User: How does an antibody grip a surface where greasy side chains lie among acidic and polar ones, spread over helices, strands and loops? The target is a PqqD family protein from Phascolarctobacterium.

Target sequence: MQYIKYSNIDISTYGDIYVVSIGNDADGLFSVSESAAILLRKLDEVKTYDELVREILLNYNIDESIARKDLNDFLKQMIDLKIIKQF

Starting Fv: VH: EVQLVESGGGLVQPGGSLRLSCAASGFTISYYNMHWVRQAPGKGLEWVGALNFNGNTVYNSNLKSRFTISRDTSKNTVYLQMNSLRAEDTAVYYCARSGSFLMDNYFTYWGQGTLVTVSS VL: DIQMTQSPSSLSASVGDRVTITCRASESILYDVSWYQQKPGKAPKLLIYNNNFLQSGVPSRFSGSGSGTDFTLTISSLQPEDFATYYCKQYLSIPWTFGQGTKVEIK

A model of the two together, with the target as the first chain:
């Protein structure tokens, strides 16, 4: 499976807050964790599931099984919210 | 199984200090953001602060100068150091873990709490 | 600071009733609300995160809705184990803040 963030989705930083927003809309959708924001910024380009797992493991000292579980939940949520497209 | 066990609560006089501990099991604390939340008797919940997995701390600004959050990864334990305690700091103090590394803005796991009583 | 105001502060209901609890933020918090259930002498339990996502193991009779400043927790058919105090929490802006709570009691 391959994934990409929709091009009209922006990630903005306000201190320790990372906000997902749509295009020219001044209102954001919701905030995300720092780790999620980093991953969403990598999804400016098409990524496979295994590439996303690798990005997590390269940047964070975390067990692969935990990374995969957390990534699965994250991708499901972001697809439901129309932030990430699966193909 | 994820467990959080707070300890170190008790009776303390105003102006005193107390260090609370949160012993974690079933996960490694440095993978997650760890939070302290308090609840005065018969009252609602108040967020105290967090120690993020990357080592950064953030605090409720009303409590920042008096409270410090730290950890000892070798003991898998988070601490809350409370100084210059006041009667309004009387509360049950909960340790909480966020849901996941990526979706970490809500509290999935809580300890049982430890009571701090600040009274003359 | 963002203030979260819950209403009602308490309510009485019967088993099988539809229960609605509202939470109003003093400024827009996007969808950055979570809901917790707390029984006497126990720690809070997460029910709903990111406004409308159900935590694992939470019954489907619980649902969240809303956006911006106005949010709702709904229990579609109240069960005996649902008599508790419910809290909303915003997590857009530090300090993260909870509503004052809504106590759901047996009618």
């Amino acid at each position: 499976m391959q994934y990409i963030k929709y091009s009209n989705i922006d990630i903005s930083t306000y201190g320790d807050i990372y906000v997902v927003s749509i295009g020219n809309d001044a209102d954001g959708l919701f905030s995300v964790s720092e780790s999620a924001a980093i991953l969403l910024r990598k999804l400016d380009e098409v990524k496979t599931y295994d590439e996303l797992v690798r990005e997590i493991l390269l940047n964070y000292n975390i067990d692969e099984s935990i990374a995969r579980k957390d990534l699965n939940d994250f991708l499901k949520q972001m697809i439901d919210l129309k932030i990430i497209k699966q193909f | 199984e994820v467990q959080l066990v707070e300890s170190g609560g008790g009776l303390v006089q105003p102006g005193g200090s107390l260090r609370l501990s949160c012993a974690a099991s079933g996960f490694t604390i440095s993978y997650y953001n760890m939070h302290w939340v308090r609840q005065a008797p018969g009252k609602g919940l108040e967020w105290v602060g967090a120690l993020n997995f990357n080592g950064n701390t953030v605090y409720n600004s009303n409590l920042k100068s008096r409270f410090t959050i730290s950890r000892d990864t070798s003991k898998n334990t988070v601490y809350l150091q409370m100084n210059s305690l006041r009667a309004e700091d009387t509360a049950v103090y909960y340790c909480a873990r966020s849901g996941s590394f990526l979706m970490d803005n809500y509290f999935t796991y809580w300890g049982q709490g430890t009571l701090v009583t600040v009274s003359s | 600071d963002i203030q979260m105001t819950q209403s009602p502060s308490s309510l009485s209901a019967s088993v099988g009733d539809r229960v609605t609890i509202t939470c109003r933020a003093s400024e827009s918090i996007l969808y950055d609300v979570s809901w917790y259930q707390q029984k006497p002498g126990k720690a809070p339990k997460l029910l709903i995160y990111n406004n409308n996502f159900l935590q694992s193991g939470v019954p489907s009779r619980f649902s969240g809705s809303g956006s911006g400043t106005d949010f709702t927790l709904t229990i579609s058919s109240l069960q005996p184990e649902d008599f508790a105090t419910y809290y909303c929490k915003q997590y857009l802006s530090i300090p993260w803040t909870f509503g004052q709570g809504t106590k759901v009691e047996i009618k």

Model: It has to cover nonpolar surface without stranding polar groups away from water. All structures and binding outcomes here are a model's predictions, with no experiment behind them. Numbering is sequential along each chain, not by an antibody scheme. Binder residues carry VH or VL, and the rest are the target's.

User: The first step is VH Y31F. What does it do?

Model: This CDR-H1 tyrosine rests on N61, I62 and I66. Predicted binding is essentially unchanged, so the starting design remains the parent sequence, the best so far, on which each step builds. Phenylalanine keeps those contacts and adds D63, suggesting the hydroxyl is dispensable here.

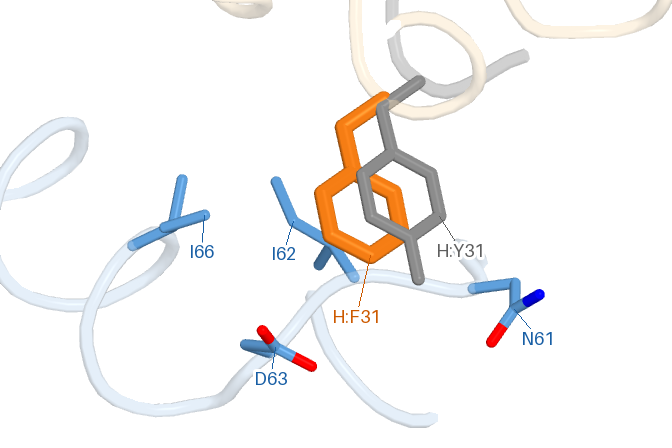
VH Y31F beside N61, I62, D63 and I66, with the old side chain gray, the new one orange and target residues blue. The close-ups each come from a single predicted structure, whose polar contacts are dashed; a bond that most other predictions lack is treated as absent in the text.

User: What about VH G99K with VL Y31I?

Model: The CDR-H3 glycine has no steady target contact, while the CDR-L1 tyrosine lies against L29 and pairs backbones with it. Predicted affinity increases greatly, and both substitutions enter the parent sequence. Isoleucine keeps the backbone hydrogen bond and packs against F30 instead, while lysine finds no lasting partner. A better fit along the strand is plausible, but either substitution could be responsible.

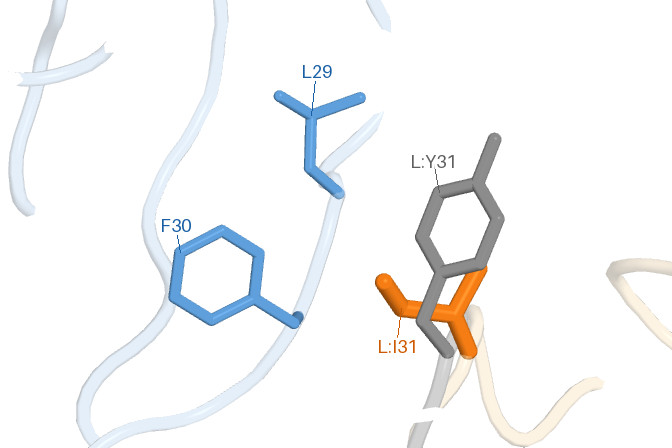
VL Y31I with target L29 and F30.

User: And VH Y31M with VH F101L?

Model: The tyrosine now touches I62, D63 and I66, hydrogen-bonding to D63. The CDR-H3 phenylalanine sits among S35, I56, Y60, I62 and D70. This variant is a poorer predicted binder and is dropped. Methionine reaches only I62, and leucine packs only against Y60, though its backbone bonds to S35 and D70. Losing both rings probably leaves too little surface covered.

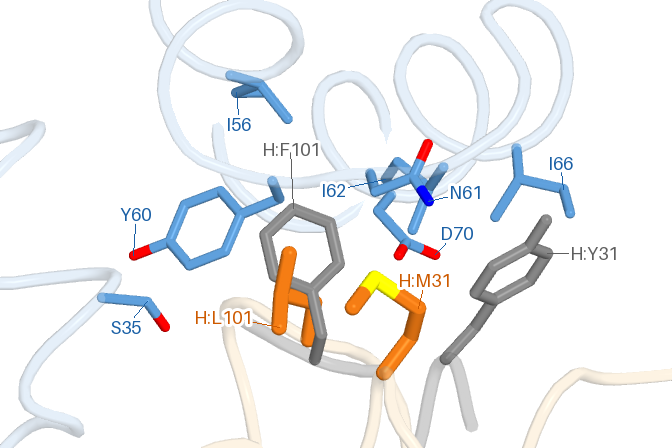
VH F101L and VH Y31M with target S35, I56, Y60, I62, I66 and D70.

User: How does VH Y31F fare alongside VH M103K?

Model: The tyrosine has those same partners, and the CDR-H3 methionine lies across D73, F74 and Q77 on a helix. Predicted binding is sharply reduced, so the parent sequence stays. Phenylalanine touches N61, I62 and D63. Lysine contacts only Q77, hydrogen-bonding to it, while VH Y106 loses its own bond there. Since VH Y31F was neutral earlier, the likelier culprit is a charge replacing the nonpolar cover on F74.

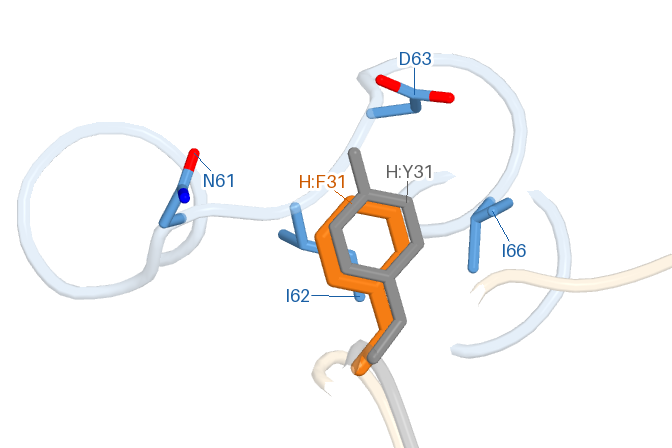
VH Y31F near target N61, I62, D63 and I66.

User: What comes of VH S100Y with VL Y49L?

Model: The CDR-H3 serine sits against D70, and the framework tyrosine against Q77. By the model, the variant is far less likely to bind, and it is set aside. The new tyrosine meets D73 instead, leucine only grazes Q77, and VH M103 loses D73. A ring may be too bulky for the serine's place, though the two effects are not separated.

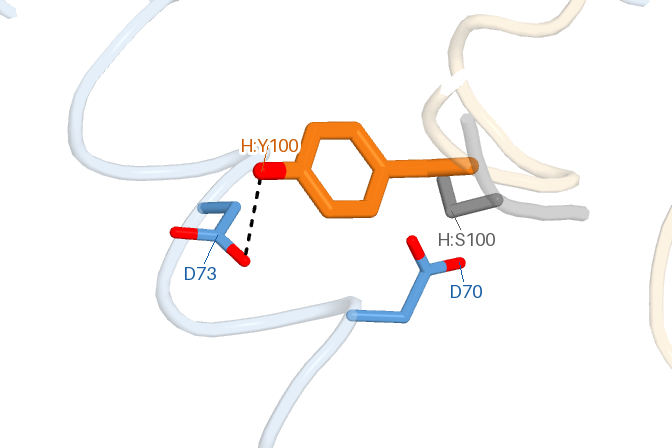
VH S100Y with target D70 and D73.

User: What about VH T108V with VL L30F?

Model: The CDR-H3 threonine makes no stable contact, whereas the CDR-L1 leucine covers V19, G28, L29 and F30. Predicted affinity decreases, and neither is kept. Valine stays off the target, and phenylalanine loses G28. A flat ring may fit this patch less well, or valine may disturb its own loop.

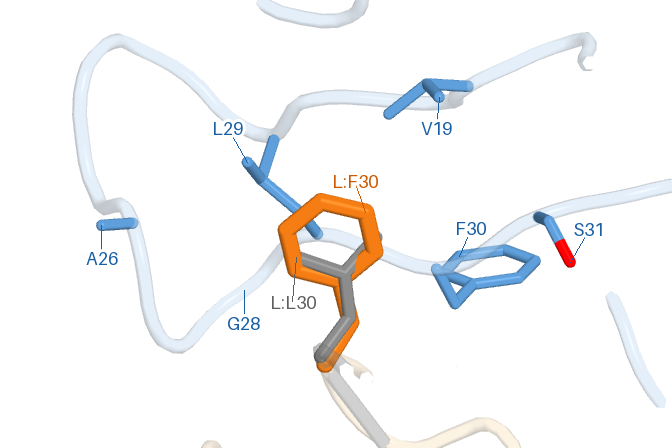
VL L30F among target V19, G28, L29 and F30.

User: And VH N33S with VL Y91D?

Model: The CDR-H1 asparagine has no regular target partner, and the CDR-L3 tyrosine just brushes S31. The result is a better predicted binder and becomes the parent sequence. The new residues touch the target no more than the old, but VH L102 gains A36 and VL F53 gains Q77, while VH Y106 loses its Q77 hydrogen bond. Smaller side chains may let neighboring loops settle, an indirect effect that cannot be assigned to either.

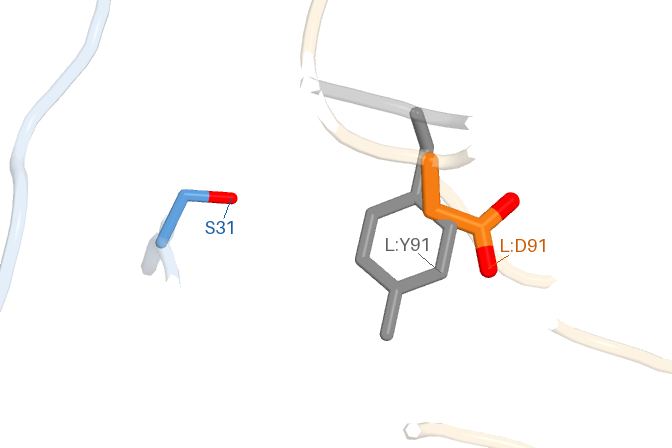
VL Y91D near target S31.

User: What does VH S100V do alone?

Model: The serine still rests against D70. Predicted affinity decreases steeply, so serine stays. Valine also touches D70, and VH K99 gains a salt bridge to D73, but VH M103 loses D73, VL L30 loses G28 and VL D32 loses F30. Even a small branched side chain here seems to shift the wider interface.

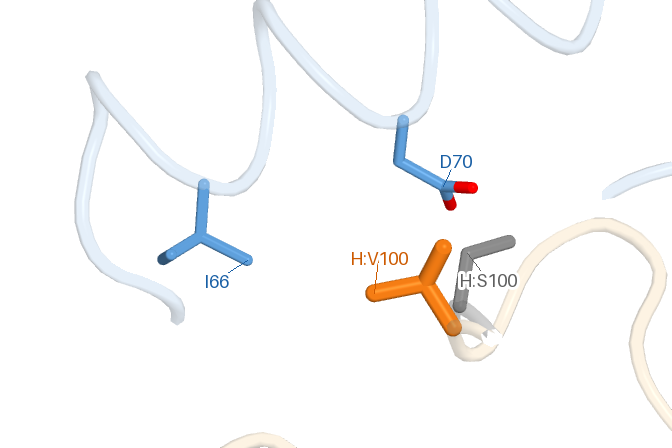
VH S100V with target I66 and D70.

User: How about VH Y31N with VH S100K?

Model: In this parent sequence the tyrosine contacts N61 and I62, and the serine D70. The pair makes a much poorer predicted binder and is discarded. Asparagine hydrogen-bonds to D63 but gives up the packing, lysine hardly reaches D70, and VH F53 loses Y60. An opposite charge near D70 apparently cannot make up for lost fit.

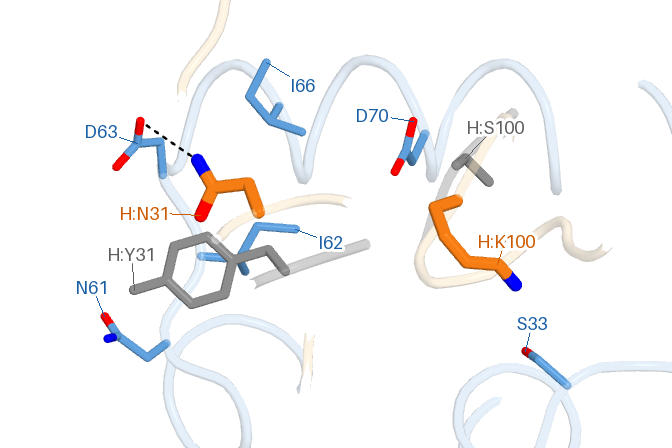
VH Y31N and VH S100K with target N61, I62, D63 and D70.

User: What happens with VH Y106L and VL F53Y?

Model: The CDR-H3 tyrosine skims Q77, and the CDR-L2 phenylalanine lies on Q77, D80 and L81. Predicted binding is about the same, and the parent sequence stands. Leucine has no steady contact, while the new tyrosine keeps D80 and L81, so retaining a ring there may suffice.

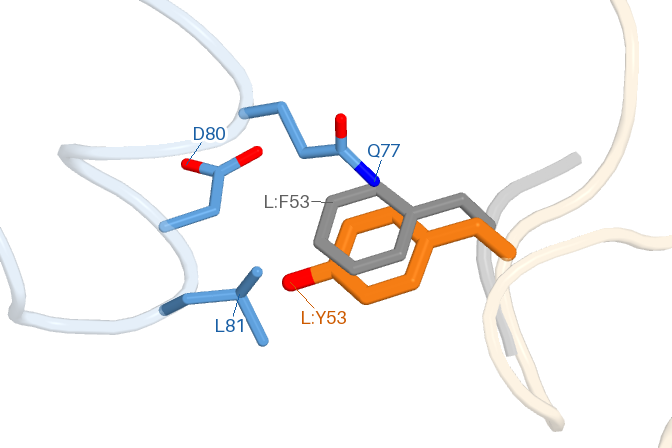
VL F53Y beside target Q77, D80 and L81.

User: And VH L102D?

Model: This CDR-H3 leucine nestles among S35, A36, L39 and F74, its backbone bonded to S33. The variant is much less likely to bind, by the model, and is rejected. No reliable bound arrangement emerges, so new contacts cannot be described. The probable cost is stripping water from a carboxylate in a largely nonpolar pocket.

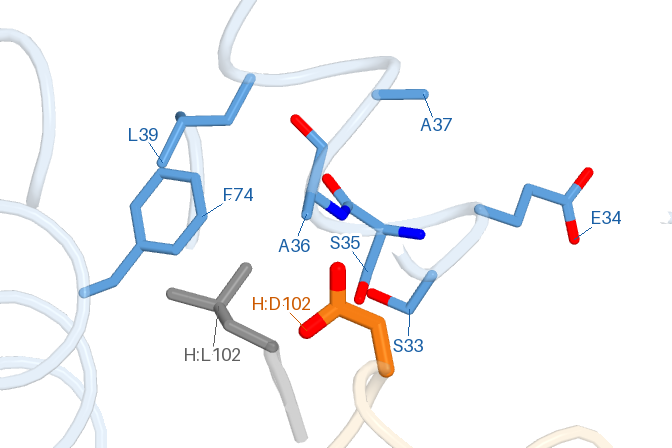
VH L102D overlaid on the parent sequence's pose, with target S33, S35, A36, L39 and F74.

User: What about VH Y32K with VL F53G?

Model: The CDR-H1 tyrosine lightly touches I66 and D70, and the phenylalanine covers Q77, D80 and L81. Predicted binding is reduced, so neither carries forward. Lysine forms a salt bridge with D70, but glycine makes no lasting contact. The lost ring packing may outweigh the new charge pair.

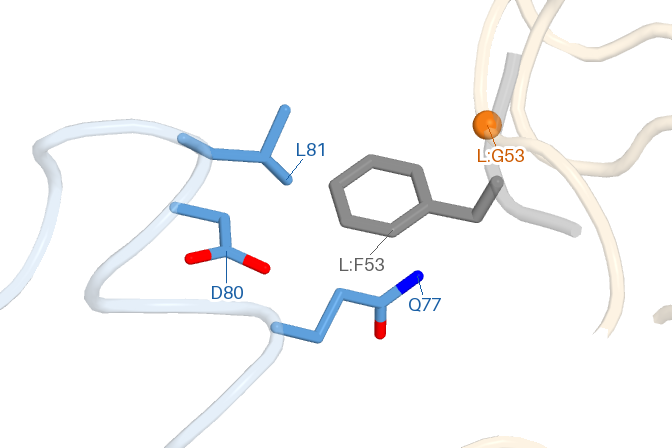
VL F53G with target Q77, D80 and L81.

User: How do VH Y31W and VL D32W fare?

Model: The tyrosine meets N61 and I62. The CDR-L1 aspartate lies against F30 and S31, hydrogen-bonding to both the backbone and side chain of S31. There is a large decrease in predicted affinity, and the pair is dropped. VH W31 touches I62, D63 and I66. VL W32 reaches L29 and F30 but loses the S31 bonds, while VL L30 and VL I31 lose F30. That points to the VL substitution, without isolating it.

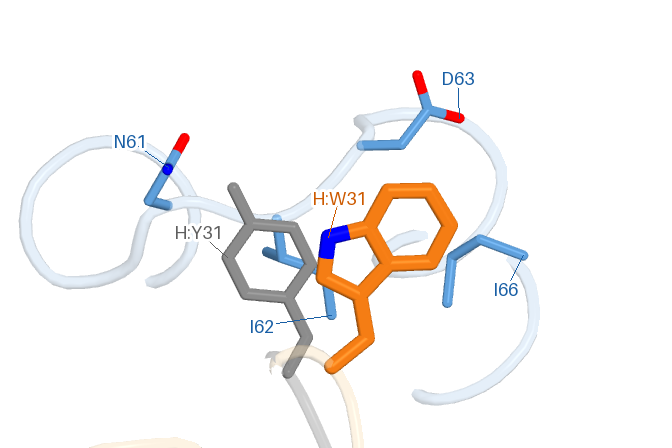
VH Y31W near target N61, I62, D63 and I66.

User: And VH S100K with VH M103Y?

Model: The serine contacts D70, and the methionine D73, F74 and Q77. This is a far poorer predicted binder, leaving the parent sequence in place. The model cannot place it on the target with confidence. Two larger side chains may crowd the helix, but there are no dependable contacts to confirm that.

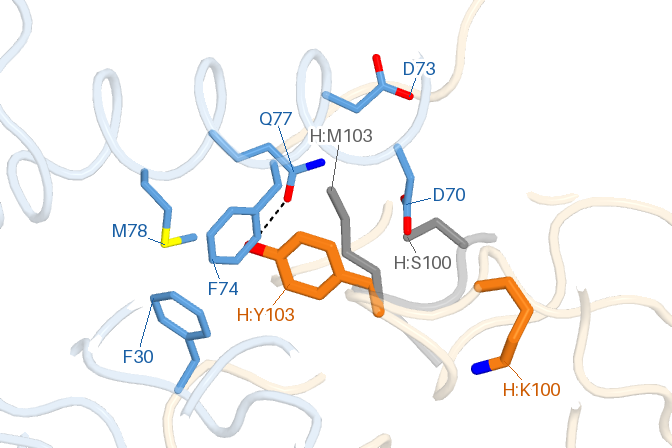
VH M103Y and VH S100K with target D70, D73, F74 and Q77.

User: What does VH N56E do?

Model: This CDR-H2 asparagine has no consistent contact with the target. Predicted binding is effectively unchanged, and the substitution is not kept. Glutamate finds no partner either, which probably explains the indifference, although VH M103 loses its contact with F74.

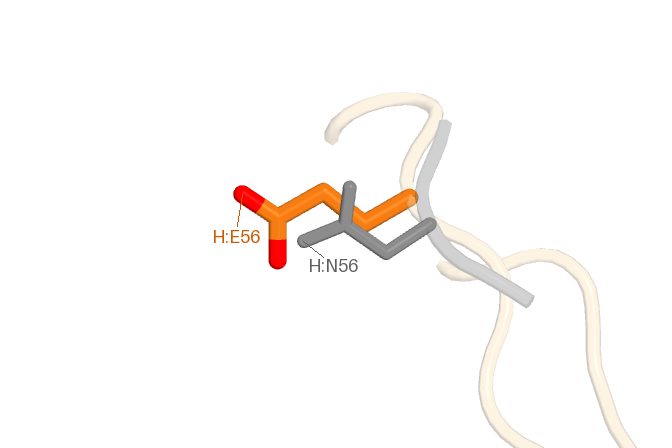
VH N56E, with no target residue near enough to draw.

User: What about VH F53Y with VL S93D?

Model: The CDR-H2 phenylalanine leans on Y60, and the CDR-L3 serine on I17. Predicted affinity holds roughly level, so the parent sequence is retained. Both replacements keep the same partners, suggesting that their added polar groups can remain in water.

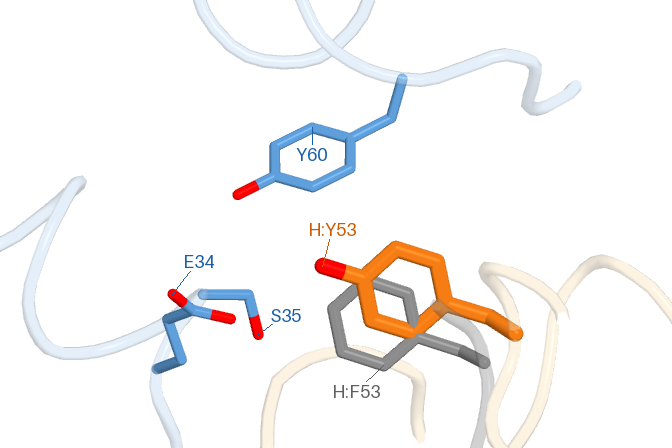
VH F53Y with target E34, S35 and Y60.

User: And VH N105Q?

Model: This CDR-H3 asparagine makes no steady target contact. Predicted binding is improved, and the substitution joins the parent sequence. Glutamine, one methylene longer, just reaches S31, V32 and S33, while VH F101 loses packing on S35 and VH L102 on A36. The extra reach may help, but such faint contacts do not fully explain the gain.

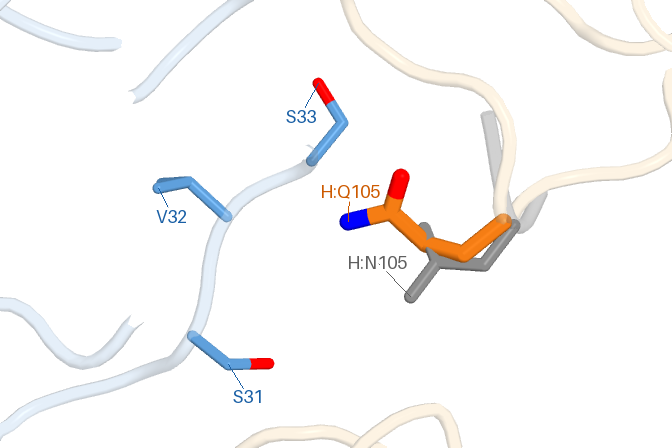
VH N105Q beside target S31, V32 and S33.

User: Which design is best overall?

Model: The one carrying VH N33S, VH G99K, VH N105Q, VL Y31I and VL Y91D. It is a far better predicted binder than the start, with a confidently modelled interface.

Final Fv: VH: EVQLVESGGGLVQPGGSLRLSCAASGFTISYYSMHWVRQAPGKGLEWVGALNFNGNTVYNSNLKSRFTISRDTSKNTVYLQMNSLRAEDTAVYYCARSKSFLMDQYFTYWGQGTLVTVSS VL: DIQMTQSPSSLSASVGDRVTITCRASESILIDVSWYQQKPGKAPKLLIYNNNFLQSGVPSRFSGSGSGTDFTLTISSLQPEDFATYYCKQDLSIPWTFGQGTKVEIK

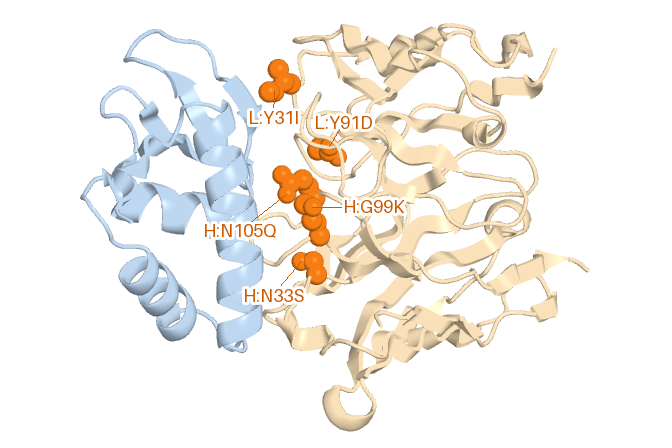
The whole final complex, with the target pale blue, the binder pale orange and side chains that differ from the start as orange spheres.

User: So what does this target want from a binder?

Model: The predictions favor a nonpolar CDR-H3 tip: an aromatic VH F101 against I56, Y60 and I62, an aliphatic VH L102 against L39 and F74, and a flexible VH M103 along D73, F74 and Q77. Beside them they favor the small VH S100 at D70, since every variant replacing it has much lower predicted affinity.

Along the target strand, they favor aliphatic VL L30 and VL I31 around F30, with VL D32 hydrogen-bonding to S31. Rings appear to suit VH Y31, VH F53 and VL F53, where phenylalanine and tyrosine are about equally tolerated. Several of these preferences rest on paired substitutions and remain tentative.

The predictions argue against charge at VH L102 or VH M103, added bulk at VH S100 or VL D32, and trading ring packing for a single polar contact. They favor preserving that core and adjusting its surroundings, as most of the retained substitutions lie where the original residue had little or no contact with the target.